# Minibinder design against a Nocardioides polyketide cyclase

The target was a polyketide cyclase from Nocardioides.

Target sequence: MDVPFPVSSEAAFDYLVDPVHRPEWQSSLRRVEDVDGEPRVGQTWTDVTVPGLRPAMETTVLERPRRWSERGTWRGVAATLTLTFADAPGGCTVHADFAITGRGPLGPALRLLTVASRPAVRADLRRAAEILGKR

Starting binder: DDDDDKKKSKERKEIIVEIVTFLLYVFGGPGVSPSEILSLVQRLKAIAKGEASDDEVKKFYGDLPDSDDKEATKAFKAAVKILVKLILKLN

Predicted complex (target, then binder):
């Protein structure tokens, strides 16, 4: 899915990939903890979600300003998010690709959850675009 | 062993309850009040404890929130139904 941003790919990339900023735009997060250094492949942190789930997070791809990926794990459930950035008139377009997976009988439900979550991911990215547009 | 199987079933149900709870917060968003989300979570916990009738489970499904996105709403409700069926199988 694609979301327009009113800032350069570089500015959007630097904001979105830094876990310190994630709670500012991702509505499901209360805070992040244990952020290991600066953004790089292998950076880890813990998400603290609104209902209290604590996925272990890791940056798996960081190709500034074009592509970034993370992987989160929680009790046998895994989630991946990949952001790709394309220059566009007036700023950039951010493309989000995500999947939620798990083992055994949870698999079919988690695939449906991936579909169900698309509007929330889009809304969160639109919030990030709004924040950056006011800067 | 029976005790080990009961512990694994309880743990599996707890994982499912936490997944559905997270879904309710993410999917409900600004369109559903915190008190409505908490009510659904409490009813889900009663289902997981085996304390809900078949009618109460059906009503729980009917009370799940809608969103503007028809495809996402269908997927959300289908995911919750699969997860609750797994809970009921473990009861």
């Amino acid at each position: 899915m694609d979301v327009p941003f009113p800032v350069s790919s570089e500015a959007a990339f630097d904001y979105l990939v830094d876990p310190v900023h994630r709670p500012e735009w991702q509505s499901s997060l209360r805070r992040v903890e244990d952020v290991d250094g600066e953004p790089r492949v292998g950076q880890t942190w813990t998400d603290v979600t609104v209902p209290g789930l604590r996925p272990a997070m890791e940056t798996t791809v960081l190709e500034r300003p074009r592509r970034w990926s993370e992987r989160g794990t929680w009790r046998g459930v895994a989630a991946t998010l990949t952001l790709t950035f394309a220059d566009a008139p007036g700023g950039c377009t951010v493309h989000a690709d995500f999947a939620i997976t798990g083992r055994g009988p949870l698999g079919p439900a988690l695939r449906l959850l991936t579909v169900a979550s698309r509007p929330a991911v889009r809304a969160d990215l639109r919030r990030a675009a709004e924040i950056l547009g006011k800067r | 062993d029976d005790d080990d199987d009961k512990k694994k079933s309880k743990e599996r149900k707890e994982i499912i309850v936490e997944i559905v709870t997270f879904l309710l917060y993410v999917f409900g968003g600004p369109g559903v009040s915190p008190s409505e989300i908490l009510s659904l979570v409490q009813r889900l916990k009663a289902i997981a404890k085996g304390e809900a009738s078949d009618d109460e489970v059906k009503k729980f499904y009917g009370d799940l929130p809608d969103s503007d996105d028809k495809e996402a709403t269908k997927a959300f409700k289908a995911a919750v139904k699969i997860l609750v069926k797994l809970i009921l199988k473990l009861n």

Nothing here was measured: all structures and outcomes are computed predictions.

## Helix 1 and the target's W74 and T49 patches

Following the binder mutations I19W/T21L/L86V, the predicted complex was much less stable. On helix 1, W19 added target V77 and L110 to isoleucine's contacts with W74 and L106, and L21 reached target L53. On helix 4, the shorter V86 lost target P105. The binder shifted, pulling its F22 off target S28 and T49, perhaps to accommodate the bulky tryptophan. The starting binder remained the working design.

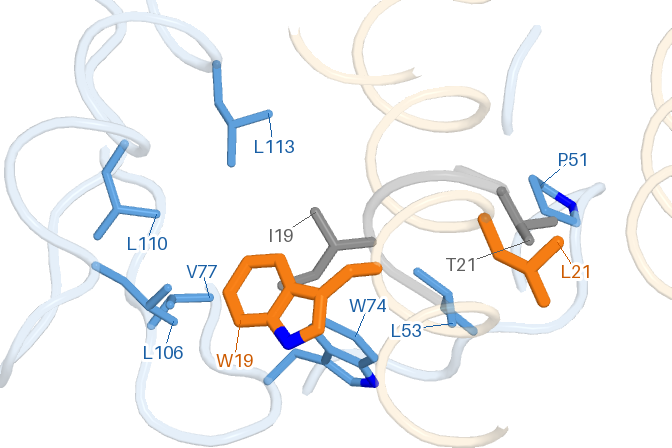
I19W and T21L near target L53, W74, V77 and L106, with old side chains gray, new ones orange and target residues blue. Each close-up shows one of several predicted models, with close polar atoms joined by dashes; a bond that most other predictions lack is treated as absent in the text.

With F22Q/P30L, modelled binding held about steady. Binder F22 had packed against target S28, T49, P51 and L53. Glutamine kept the last three and hydrogen-bonded to T49, suggesting that an amide could replace the ring on this partly polar patch. Binder loop position 30 made no lasting contact either way. Neither mutation was kept.

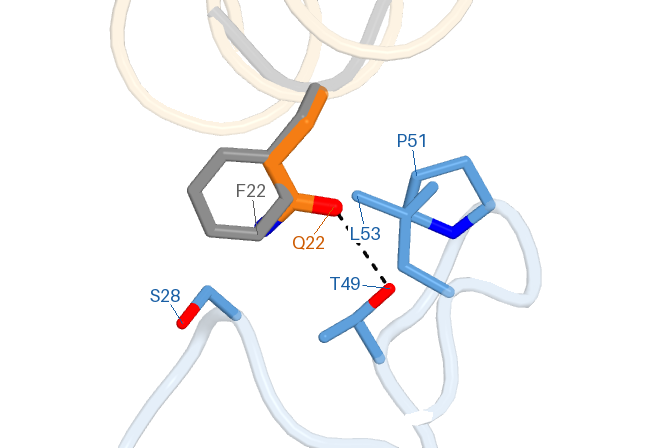
F22Q beside target S28, T49, P51 and L53.

F27V/T73S was predicted to give a better binder and became the working design. At helix 1 position 27, phenylalanine had only grazed target A116, whereas valine packed against it. Position 73, on helix 4, stayed off the target. Binder I19 gained target L110, and binder A79 gained L112 and L113. The smaller side chains may have let the helices seat more closely, though their effects were not separated.

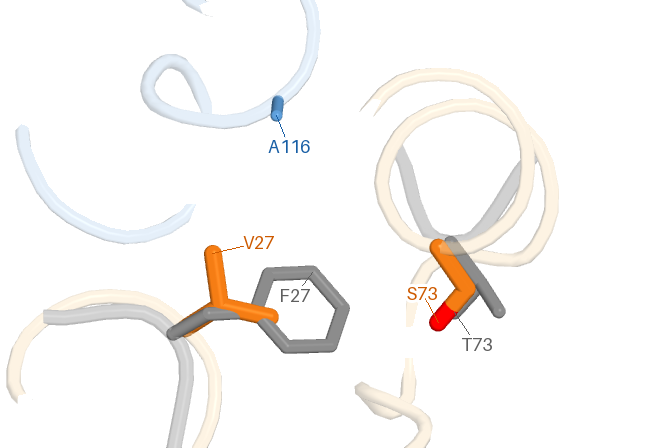
F27V and T73S, with target A116.

After I19E/F22Y/V26I, all on helix 1, the modelled complex was far less stable. E19 kept target W74 but lost L110, placing a charge in hydrophobic surroundings. Y22 merely brushed target T49 and L53, giving up phenylalanine's packing. These losses plausibly outweighed I26 reaching target S117 and a new salt bridge from binder E14 to target R75.

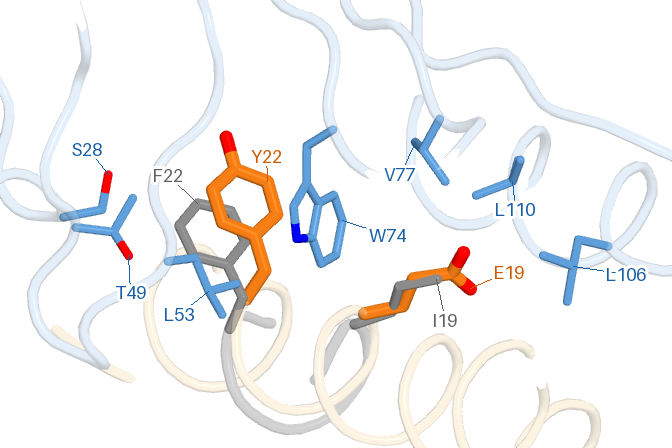
F22Y and I19E near target T49, L53, W74 and L110.

## Contacts around target R75, P105 and L106

Predicted binding dropped sharply with E14P/E71Y/L86F. On helix 4, F86 added target L106 to leucine's contact with P105, but Y71 largely lost glutamate's packing against target V115. P14 gave up a faint contact with target R75, and binder E11 lost its salt bridge to that arginine. Proline lacks a backbone NH and may have distorted helix 1.

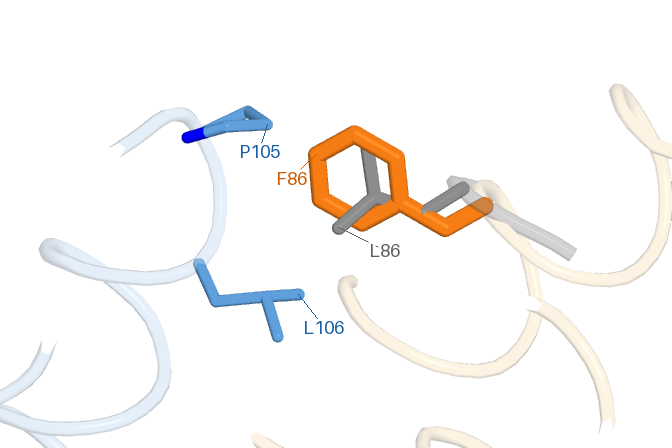
L86F beside target P105 and L106.

R12M/F22Q/L38Q came out as a probable improvement in the model and became the working design. On helix 1, R12 had made no lasting contact, while the nonpolar M12 packed against target L106. Q22 again traded the ring's contact with target S28 for a hydrogen bond to T49, and binder T21 gained target P51. Position 38, on helix 2, stayed away from the target. M12 was a plausible contributor, but it was never tested alone.

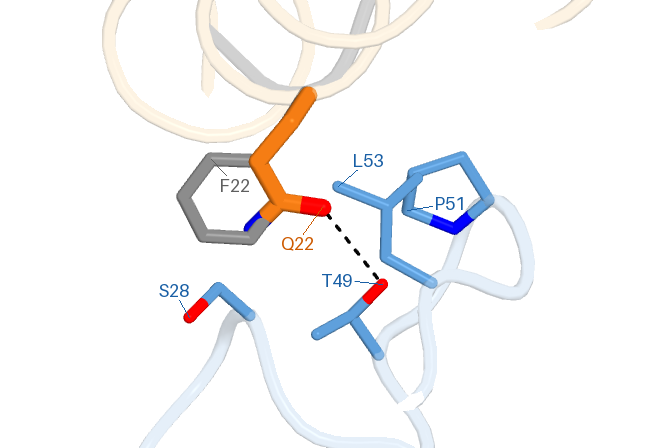
F22Q among target S28, T49, P51 and L53.

## Helix 4, the loops and the target's P108–A120 helix

Following S67V/I82L/K85D, the complex was predicted to be less stable. Binder loop position 67 and helix 4 position 85 had no steady partner before or after. L82 contacted target P108 and A109 as isoleucine had, but binder A79 lost target A109. Leucine's different branching may have altered the fit along helix 4.

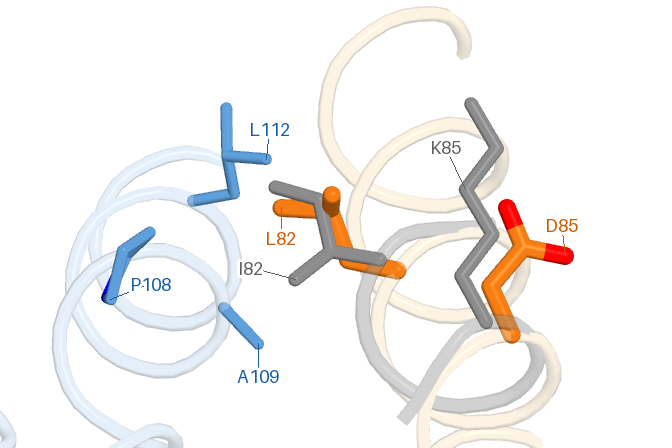
I82L and K85D near target P108, A109 and L112.

Modelled binding fell with the loop mutations P30L/S67V. Position 30 stayed off the target, while V67 gained a contact with target P119 that serine had lacked. The contacts did not explain the decline.

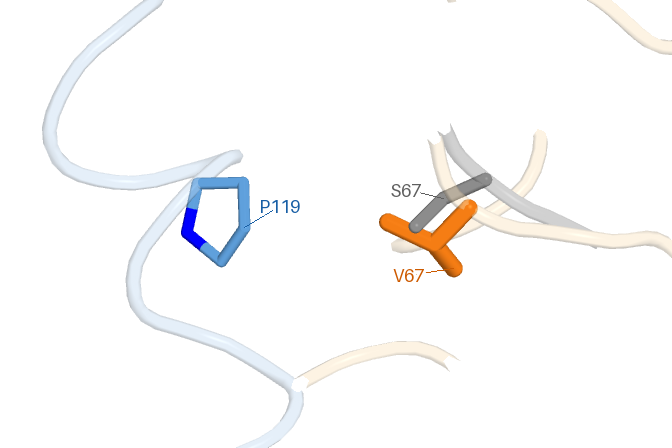
S67V beside target P119.

P30L/F76L was predicted to make a worse binder. This time L30 reached target P119, which proline had not. On helix 4, F76 had grazed target L113 and A116, and leucine kept only the faint A116 contact. Losing the ring or the proline's rigidity may have cost more than the new contact supplied.

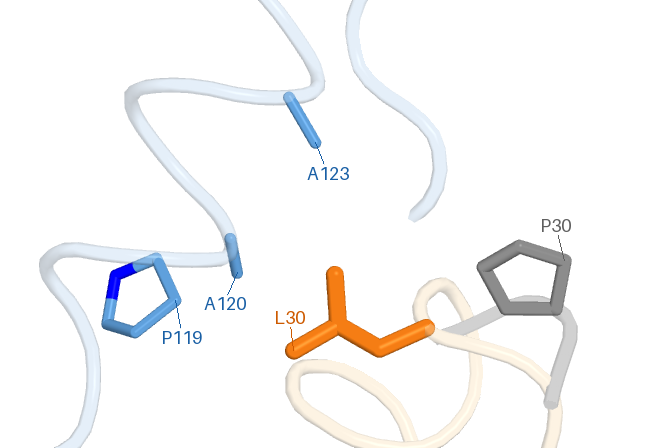
P30L near target P119, A120 and A123, with the old binder overlaid on the new pose.

After P30L/I82L, the computed complex was less stable. L30 made no lasting contact, and L82 kept isoleucine's partners, target P108 and A109. Both mutations had appeared in earlier unfavorable designs, but the unchanged contacts pointed to neither.

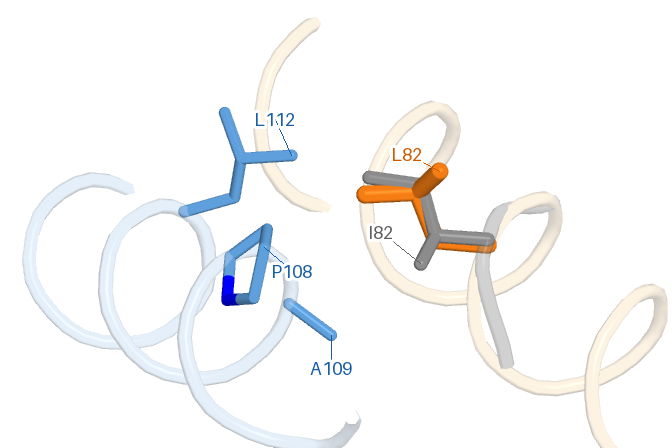
I82L near target P108, A109 and L112.

With I16M/A79E, predicted binding fell steeply. On helix 1, M16 packed against target L106 just as isoleucine had. On helix 4, A79 had sat against target A109, L112 and L113, and glutamate exchanged L113 for P108. The binder moved, losing the contact from its I19 to target W74 and the hydrogen bond from its Q22 to target T49. A longer, charged side chain probably suited that close, nonpolar site poorly.

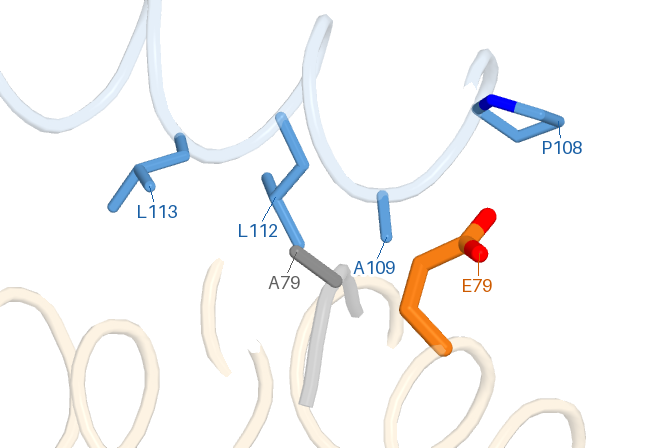
A79E against target P108, A109, L112 and L113.

## The rim of the interface and the flanking helices

Q22Y/E71L probably weakened binding, according to the model. Y22 kept glutamine's packing partners and added target S28, moving the hydrogen bond there from T49. L71 contacted target V115 as glutamate had, and binder T21 lost target P51. Both designs containing Y22 had now fared worse, although neither isolated it.

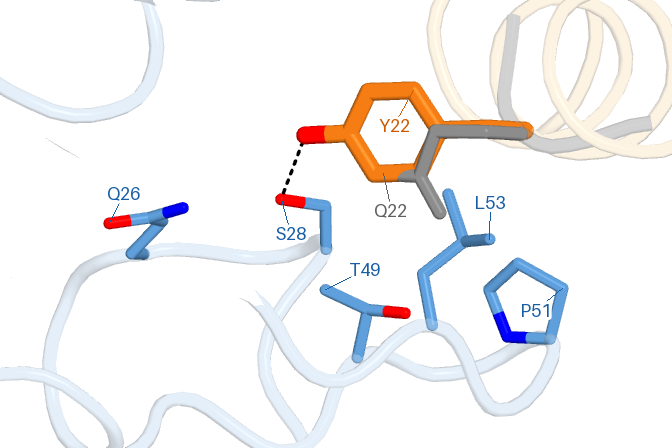
Q22Y among target Q26, S28, T49, P51 and L53.

Following P30L/D54E/E56D, the modelled complex was less stable. None of these positions held a contact with the target before or after, and both helix 3 swaps preserved charge. P30L had now appeared in one neutral design and four poorer ones, hinting that proline helped shape the binder's loop.

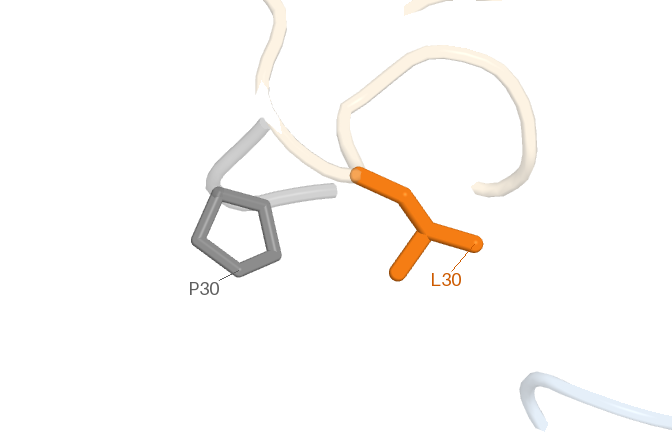
P30L, with the old binder overlaid on the new pose and no target residue close enough to draw.

Computed binding dropped sharply with F76I/A78Y, both on helix 4. I76 packed against target A116 and Y78 against target L112, where the old residues had made only glancing contact. However, binder E71 lost target V115, binder A72 lost target A116, and binder T21 lost target P51. The large tyrosine may have propped the helices apart.

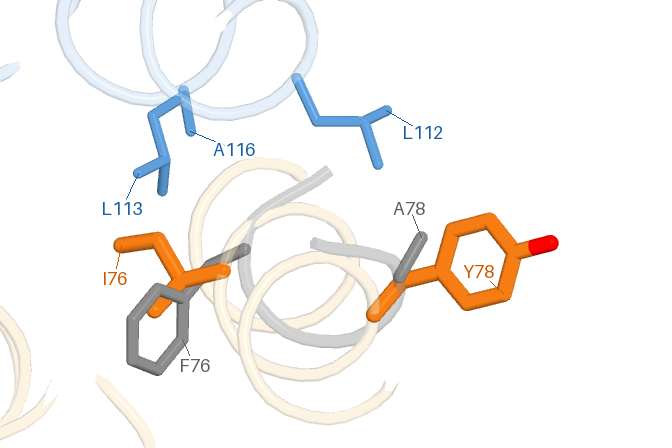
F76I and A78Y facing target L112, L113 and A116.

E11K/M12T, on helix 1, was predicted to be a poorer binder. E11 had formed a salt bridge with target R75, and lysine put a like charge there instead. The short, polar T12 lost methionine's contact with target L106. Either change could account for the decline.

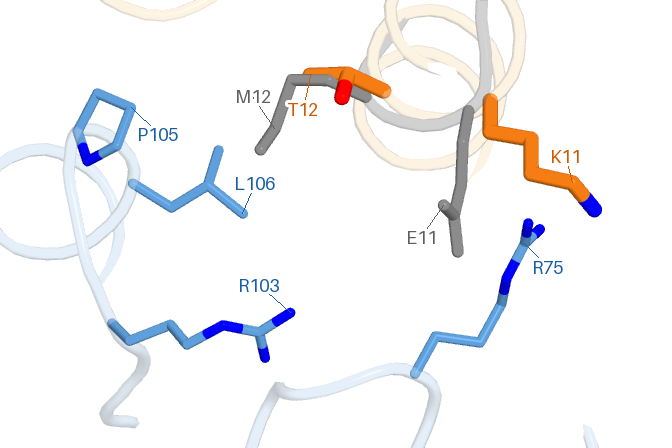
E11K and M12T near target R75, R103, P105 and L106.

After E18F/E71D/A79D, the predicted complex was far less stable. On helix 1, F18 kept target L53 but lost glutamate's contact with W74. The shorter D71 no longer reached target V115. D79 exchanged target L112 and L113 for P108, and the binder shifted, pulling its I19 off target W74. The resemblance to the A79E design suggested that a carboxylate at position 79 disturbed the whole interface.

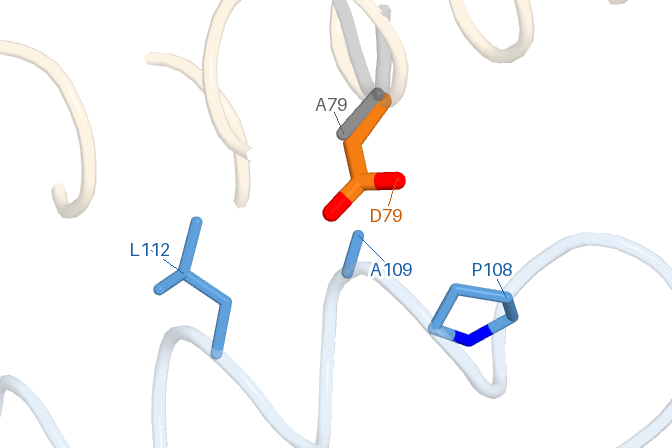
A79D near target P108, A109 and L112, with the old binder overlaid on the new pose.

## What the target wants from a binder

The best design carried R12M/F22Q/F27V/L38Q/T73S. It was predicted to bind far better than the starting binder, with a confidently modelled interface.

Final binder: DDDDDKKKSKEMKEIIVEIVTQLLYVVGGPGVSPSEIQSLVQRLKAIAKGEASDDEVKKFYGDLPDSDDKEASKAFKAAVKILVKLILKLN

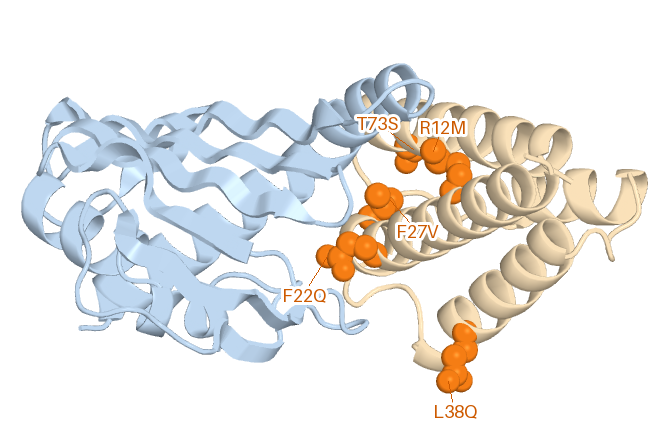
The final complex, with the target pale blue, the binder pale orange and side chains that differ from the start shown as orange spheres.

On binder helix 1, the predictions favored acidic residues at 11 and 14 for target R75, nonpolar M12 and I16 for target L106, and I15, E18 and I19 around target W74. Binder L23 covered target L113, and binder Y25 covered target V50 and P51. Glutamine at 22 offered both packing and a hydrogen bond to target T49, though phenylalanine also served.

On helix 4, they favored alanines at 72, 75 and 79, lying close against the target's helix from A109 to P119. Binder I82, L83 and L86 supplied hydrophobic packing around target P105, P108 and A109, while binder E71 was long enough to reach target V115.

Since mutations always came in groups, the cautions are inferences. The predictions argued against charge at binder positions 19 and 79, bulk at 19 and 78, lysine at 11, proline at 14, tyrosine at 22, and replacing P30 with leucine. New local contacts tended not to pay when the rest of the interface loosened.